# Side-chain swaps in a minibinder for a winged helix-turn-helix domain

The starting design is a 67-residue minibinder with three helices, and it has no well-defined predicted position on its target, a winged helix-turn-helix domain-containing protein from Coleofasciculus chthonoplastes. Every structure and effect described here is computed by a structure prediction model rather than measured.

Target sequence: MQFVMKLNFSIPVKHQQKFQYTSHVTKTERINQLNDFIFKSQDVRECKRAEAVKLRLLGISYQEIVNKLGVSIGFIAKSQRQYTARGLDGIKLQYKGSKGYLTPTQKAEIYRWINRSINCNVSALKRYLKDNYNVVFKSKESYYKILRESRVYWRQAKKDKR

Starting binder: SILDFIKELLKESTNFSKEELQDLIAILDDMLERAESAGGDSESSREYIEEIAEALEEANELLAAAQ

Backbone model:
């Protein structure tokens, strides 16, 4: 396979710089921040994301985290990615349980899944949102709204192909 | 394997550009998604998925340091 040839990285072969103290300080601050967030958070979903990130920073194996938290390795990796990119905003904004926290990109993914589903009811949608976005709404009306928005989305997409 | 090559690159270099790291992360994200979707519960499948996740973890840390 030719991926190796496409990467074209210049490897600085001799005097590798170490980012020792920066990594150490950043890791310690991250753990303290995550501990404080976990202590204060009232939402189990946010806590699982924060715990996953913290436990990896502490060197706990992926399998132990999967077993302890009941999450997939993909969940752990996604949590780390979001936290590394956005800090706590990457953790807490993803599942405040508000209709306003699904991004347009996430909504498009949800609408596509609804469109492919043979039998998409509230129960199926609730499971999908919980499993893929760690979002659970208290009201059935929130789920009905998403189903209605999916229909509007596809009607508009069909018109825009003109 | 492509994963082995990426892991060696990450181990041997600390001078990636942001663009290079973003490209690596995109490749690793795709590999992880495919591996979990193909998804046996075999030990070798779990080990492969874990190796991808570890490489992603390292690449993400390098990208954060570059910013």

Each variant is built on the baseline, the best design so far, and compared with it. Swaps are always in the binder.

1. Tighter or looser binding after Leu56Met? Tighter, the model predicts. The binder now settles into a defined position, with Met56 on helix 3 resting against the target's Ala77 and Arg81. Methionine's flexible, nonpolar chain may suit the surface formed by alanine and the arginine's hydrocarbon stem. This becomes the baseline.

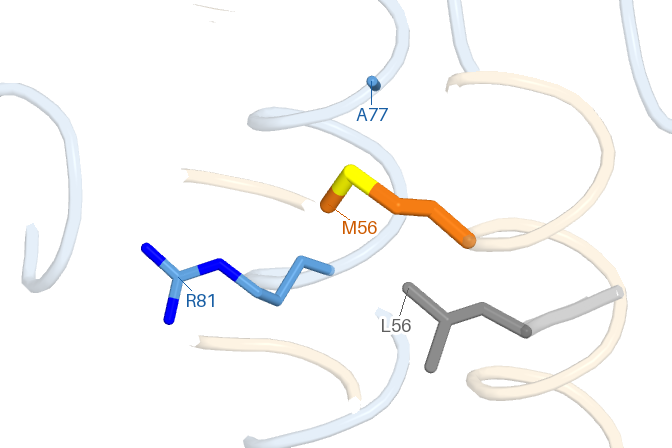
Leu56Met beside target Ala77 and Arg81, with the old side chain in gray, the new one in orange and target residues in blue. Throughout, dashed lines are the polar contacts of just the one model drawn; the text goes by what most predictions agree on, which may be fewer bonds.

2. If the Lys18Pro + Glu57Gln variant were made, would it lose grip on the target? No, its grip is expected to tighten. Glu57 on helix 3 makes a salt bridge to target Arg56 and a hydrogen bond to Gln80. Neutral Gln57 instead lies against Gln80 and hydrogen-bonds to Thr84, while the binder shifts and its Leu63 leaves Thr84. Position 18 has no lasting contact either way. Gln57 is the more visible change, but its effect isn't isolated. Both swaps stay.

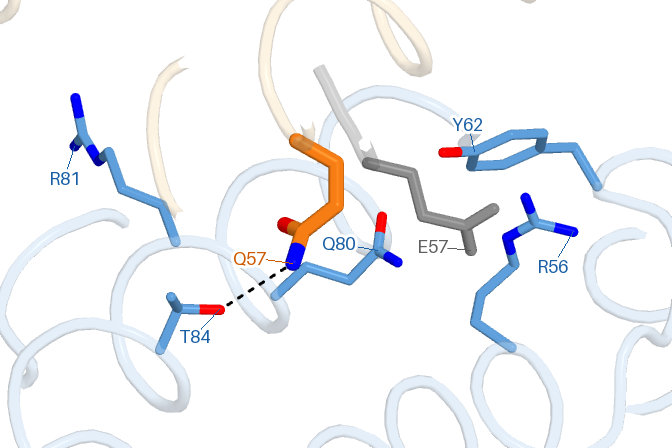
Glu57Gln with target Arg56, Tyr62, Gln80, Arg81 and Thr84.

3. Does Asp29Glu damage the interface? Yes, predicted binding suffers badly. Asp29 on helix 2 only brushes the target's Lys78, Arg81 and Asn132, yet adding one carbon to the acid leaves the binder without a reliable placement. Such faint contacts don't explain so large a loss. The baseline keeps Asp29.

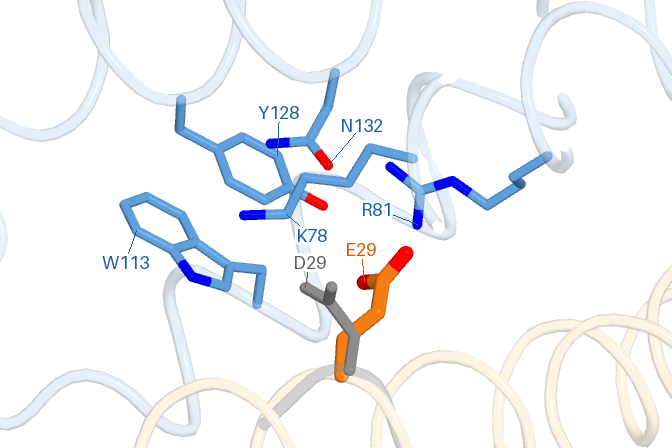
Asp29Glu laid onto the earlier design's pose, with target Lys78, Arg81, Trp113, Tyr128 and Asn132.

4. Does Asn60Ser + Ala66Leu cost us anything in binding? No, the prediction is a gain. On helix 3, Asn60 touches target Arg81 and Thr84, while the smaller Ser60 touches only Thr84. Neither residue at 66 holds a contact. The binder moves, bringing its Glu54 against target Tyr62 and giving up salt bridges from its Glu19 and Asp23 to target Arg112. A smaller side chain may let helix 3 seat better, though the two swaps share the credit. Both join the baseline.

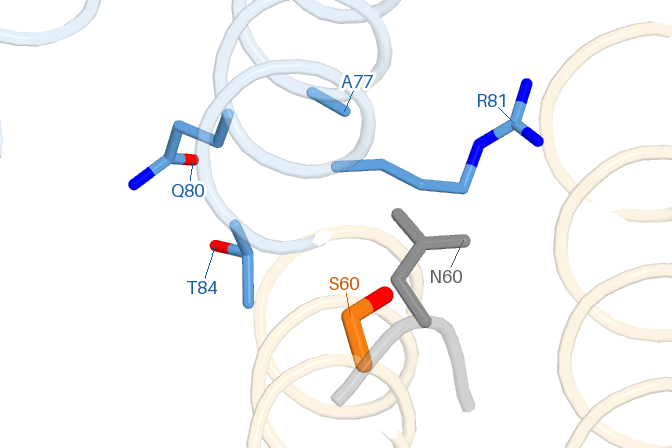
Asn60Ser with target Ala77, Gln80, Arg81 and Thr84.

5. How would Glu36Pro + Ile49Met + Glu61Lys change the interaction? It is predicted to weaken it greatly, leaving no clear docking position. In the baseline, Glu36 on helix 2 hydrogen-bonds to the backbone of target Ile73 and Gly74, Ile49 leans on Ile73, and Glu61 meets target Tyr21. Proline cannot reproduce those hydrogen bonds and tends to disrupt helices, making it a plausible culprit, but the charge reversal at 61 could also matter. None is kept.

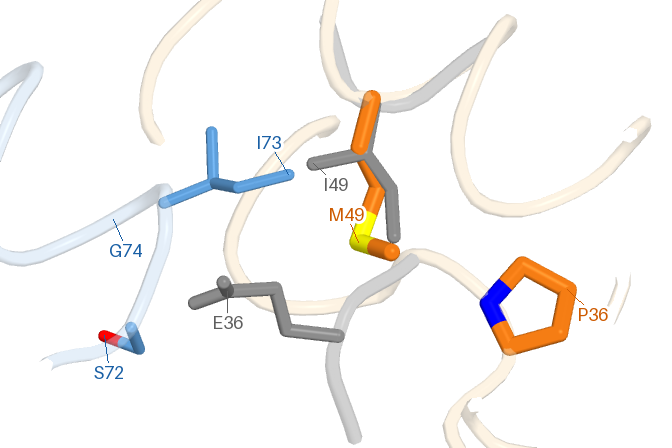
Glu36Pro and Ile49Met laid onto the earlier design's pose, with target Ser72, Ile73 and Gly74.

6. Is Asp29Tyr + Glu50Tyr + Met56Ile predicted to be the better binder? No, it is predicted far worse, and its placement becomes uncertain. The swaps alter Asp29 near target Lys78 and Arg81, Glu50 against Tyr62, and Met56 against Ala77 and Arg81. Replacing two acids with bulky rings may crowd the interface and remove attraction to a basic surface, though no single swap can be blamed. The baseline stands.

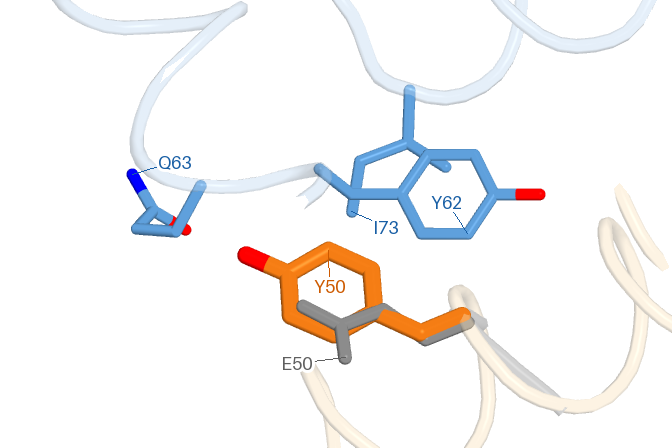
Glu50Tyr laid onto the earlier design's pose, with target Tyr62, Gln63 and Ile73.

7. Tighter or looser binding after Glu33Ser? Looser, by the prediction. The binder shifts, but neither side chain at this helix 2 position keeps a target contact, so the contacts offer no explanation. Serine's weaker preference for helices, or the loss of a negative charge near target Lys78, could be responsible. Glu33 stays.

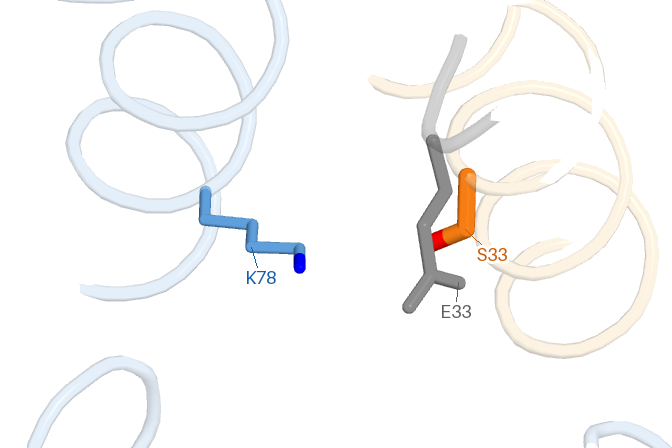
Glu33Ser with target Lys78.

8. Would a Leu32Met + Glu61Asp variant lose its grip? Yes, the modelled grip loosens sharply, with no dependable pose left. Leu32 on helix 2 sits against target Gly74, and Glu61 against Tyr21. Glycine has no side chain, so leucine may fit closely against the backbone in a way methionine does not. The shorter Asp61 might also fall short of Tyr21. Both swaps are dropped.

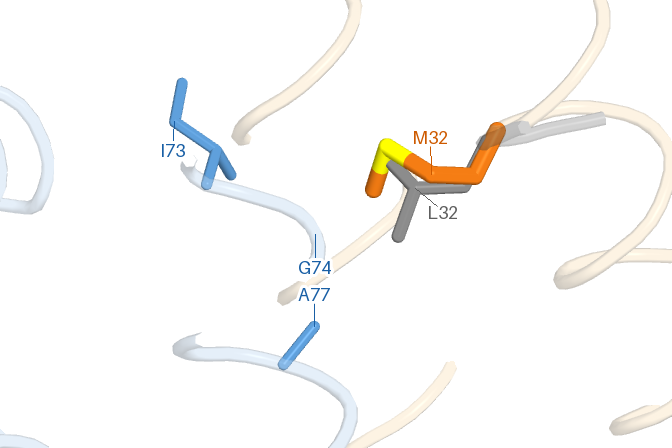
Leu32Met laid onto the earlier design's pose, with target Ile73, Gly74 and Ala77.

9. Does Ala53Gly + Glu61Leu harm the interface? Yes, binding is expected to suffer heavily, and the model can no longer place the binder with confidence. Glycine removes the methyl group that Ala53 presses against target Tyr62 and may make helix 3 floppier. Leucine puts a nonpolar group where Glu61 meets target Tyr21. Either could contribute, and neither is kept.

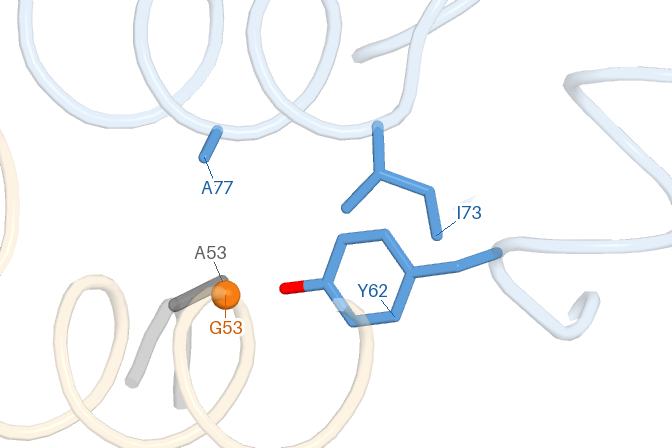
Ala53Gly with target Tyr62, Ile73 and Ala77.

10. Does Gln22Arg + Ile49Met + Met56Ile cost us any binding? No, it gains predicted binding. In a shifted pose, Met49 keeps the contact with target Ile73, and Ile56 stays on Arg81 while letting go of Ala77. Position 22 on helix 2 has no steady partner before or after. Both helix 3 sites remain nonpolar, so a better fit is plausible, though no swap is isolated. Met49 and Ile56 also appeared in variants 5 and 6, which shows how a losing combination can hide usable swaps. All three enter the baseline.

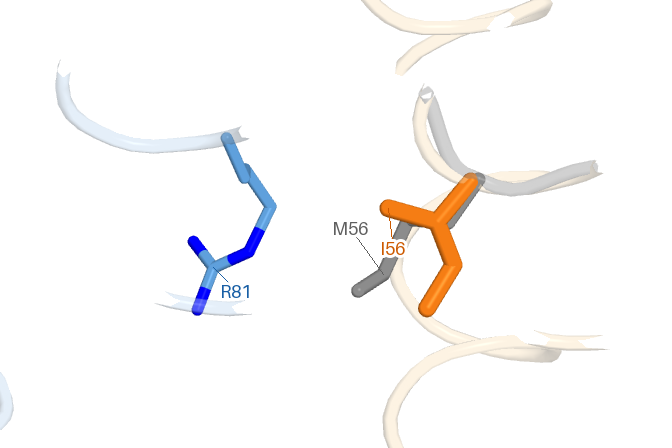
Met56Ile with target Arg81, the old binder laid onto the new pose.

11. How would Asp29Glu + Glu43Lys change the interaction? The model suggests it would hardly change it. Asp29 now forms a salt bridge with target Arg81, and Glu29 preserves that bridge while also lying along the arginine as the binder shifts. Position 43 on helix 3 makes no regular contact with either charge. Compared with variant 3, this suggests that tolerance for the longer acid depends on the surrounding design. The baseline is unchanged.

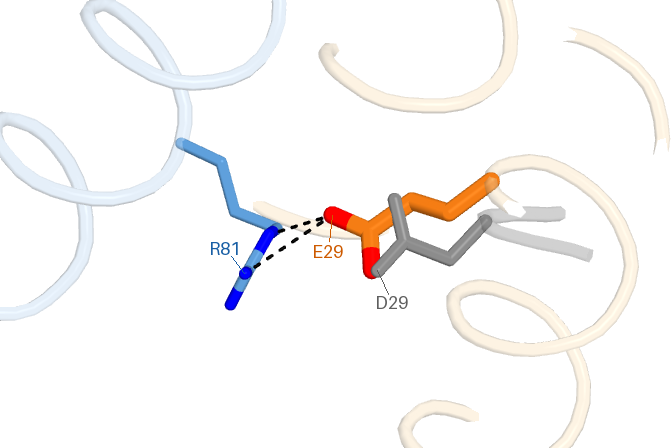
Asp29Glu with target Arg81.

12. Is Ile2Val + Glu50Asp + Glu61Ser predicted to bind better? No, much worse, with no settled position on the target. All three side chains shrink. Ile2 on helix 1 only grazes target Met1, and Glu61 now just skims Tyr21 and Thr84, whereas Glu50 rests on Tyr62. Aspartate may be too short to keep that contact, though every variant altering Glu61 has also lost its pose. The swaps are discarded.

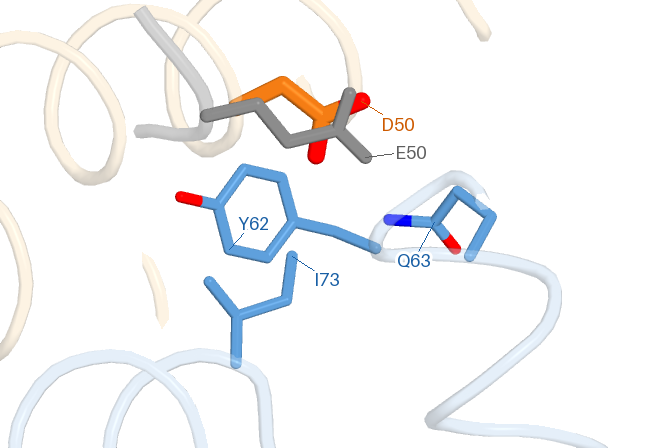
Glu50Asp with target Tyr62, Gln63 and Ile73.

13. Tighter or looser binding after Phe5Ile + Leu9Phe + Asp29Glu? Neither, really, in the prediction. On helix 1, position 5 has no steady target contact, and Phe9 loses Leu9's faint touch on target Leu7. Glu29 again bridges to Arg81, and a shift brings the binder's Ile25 against that arginine too. The added contact yields no net gain, so the baseline stays.

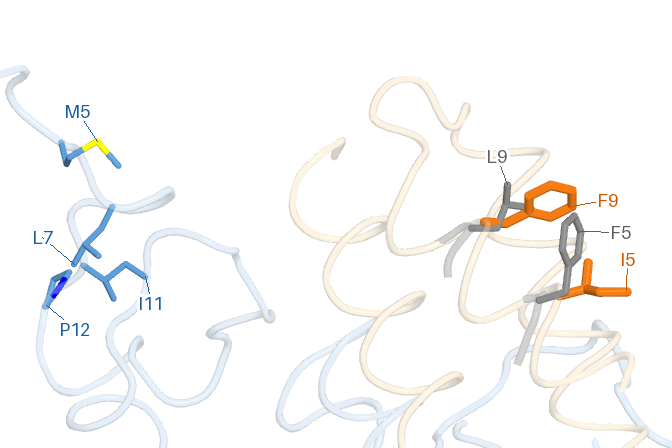
Leu9Phe and Phe5Ile with target Met5, Leu7, Ile11 and Pro12.

14. Would Ile2Met + Ser13Asn + Gln57Glu loosen the binder's grip? Yes, the computed grip is far looser. Positions 2 and 13, the latter in a loop, lose slight contacts with target Met1 and Pro12. Glu57 still lies against Gln80, but trades the hydrogen bond to Thr84 for one to Tyr62 and a salt bridge to target Arg56, and the binder docks differently. Together with variant 2, this suggests that an acid here favors a poorer arrangement, although other swaps are present both times. None carries forward.

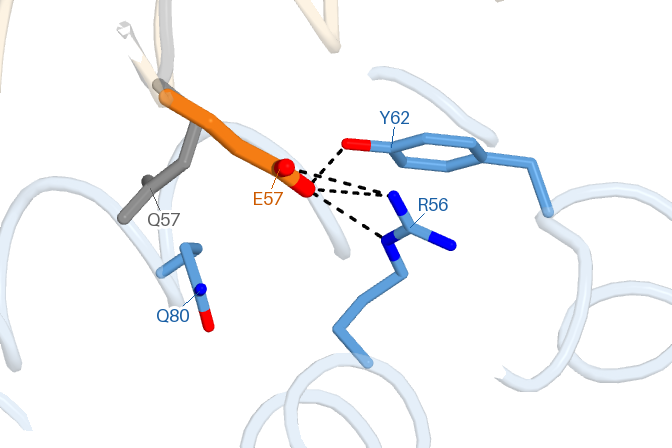
Gln57Glu with target Arg56, Tyr62 and Gln80, the old binder laid onto the new pose.

15. Does Ser13Gln + Ser37Ala damage the interface? No, predicted binding holds about level. Gln13 gives up the loop's light touch on target Pro12, and position 37 on helix 2 has no lasting contact in either form. The binder shifts, but these sites appear to contribute little. The baseline keeps both serines.

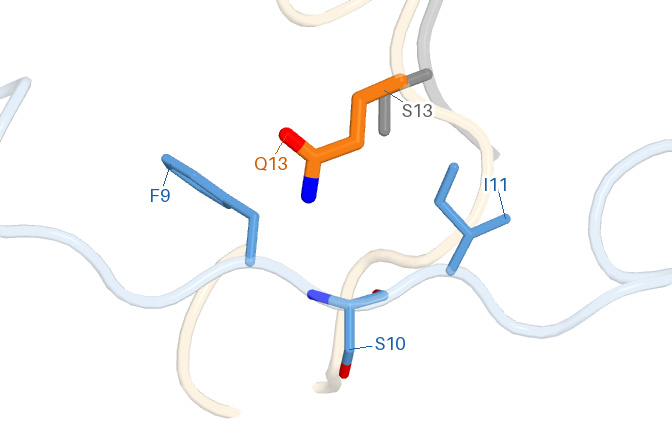
Ser13Gln with target Phe9, Ser10 and Ile11, the old binder laid onto the new pose.

16. Does Leu24Pro + Ala65Pro cost us binding? Yes, a large loss is predicted. Position 24 on helix 2 has no steady target contact, while Pro65 on helix 3 loses Ala65's contact with target Tyr21. The binder moves, and its Glu54 gains a salt bridge to target Arg56 and a hydrogen bond to Tyr62. These evidently don't compensate, perhaps because proline lacks the backbone NH that a helix uses for hydrogen bonding. Both swaps are rejected.

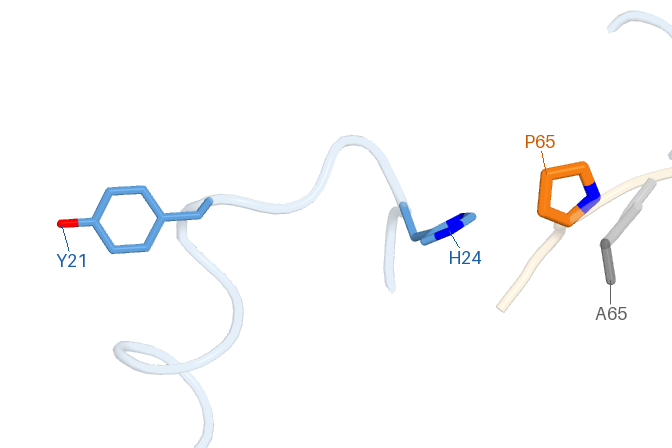
Ala65Pro with target Tyr21 and His24.

The best design overall is variant 10, which has a confidently modelled interface and is predicted to bind far better than the start. It carries Lys18Pro + Gln22Arg + Ile49Met + Leu56Ile + Glu57Gln + Asn60Ser + Ala66Leu.

Final binder: SILDFIKELLKESTNFSPEELRDLIAILDDMLERAESAGGDSESSREYMEEIAEAIQEASELLAALQ

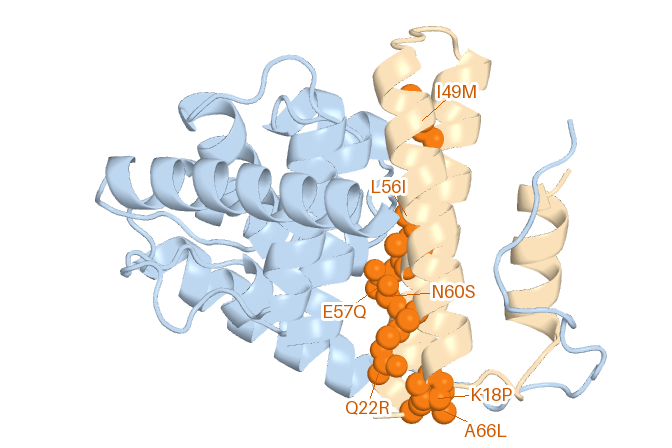
The whole final complex, with the target in pale blue, the binder in pale orange and side chains that differ from the start as orange spheres.

So what does this target want? The predictions favor helix 3 carrying most of the interface. Nonpolar Met49 and Ile56 cover target Ile73 and Arg81, while small Ala53 and the long side chains of Glu50 and Glu54 meet Tyr62. Neutral Gln57 lies against Gln80 and hydrogen-bonds to Thr84, which small Ser60 also touches. Toward the ends of the helix, Arg46 hydrogen-bonds to target Gln63 and Ala65 rests on Tyr21.

From helix 2, the predictions favor an acid at 29 for target Arg81, with aspartate the safer choice across backgrounds, and Glu36 to hydrogen-bond to the backbone of Gly74. Nonpolar Ile27 adds a contact with target Phe3.

They disfavor serine at 33 and, less certainly because the swaps come in groups, proline at 24, 36 or 65, glycine at 53, an acid at 57, and replacing Leu32, Glu50 or Glu61. Extra salt bridges are no guarantee either: the poses that pair an acid with target Arg56 are predicted to bind less well than their counterparts.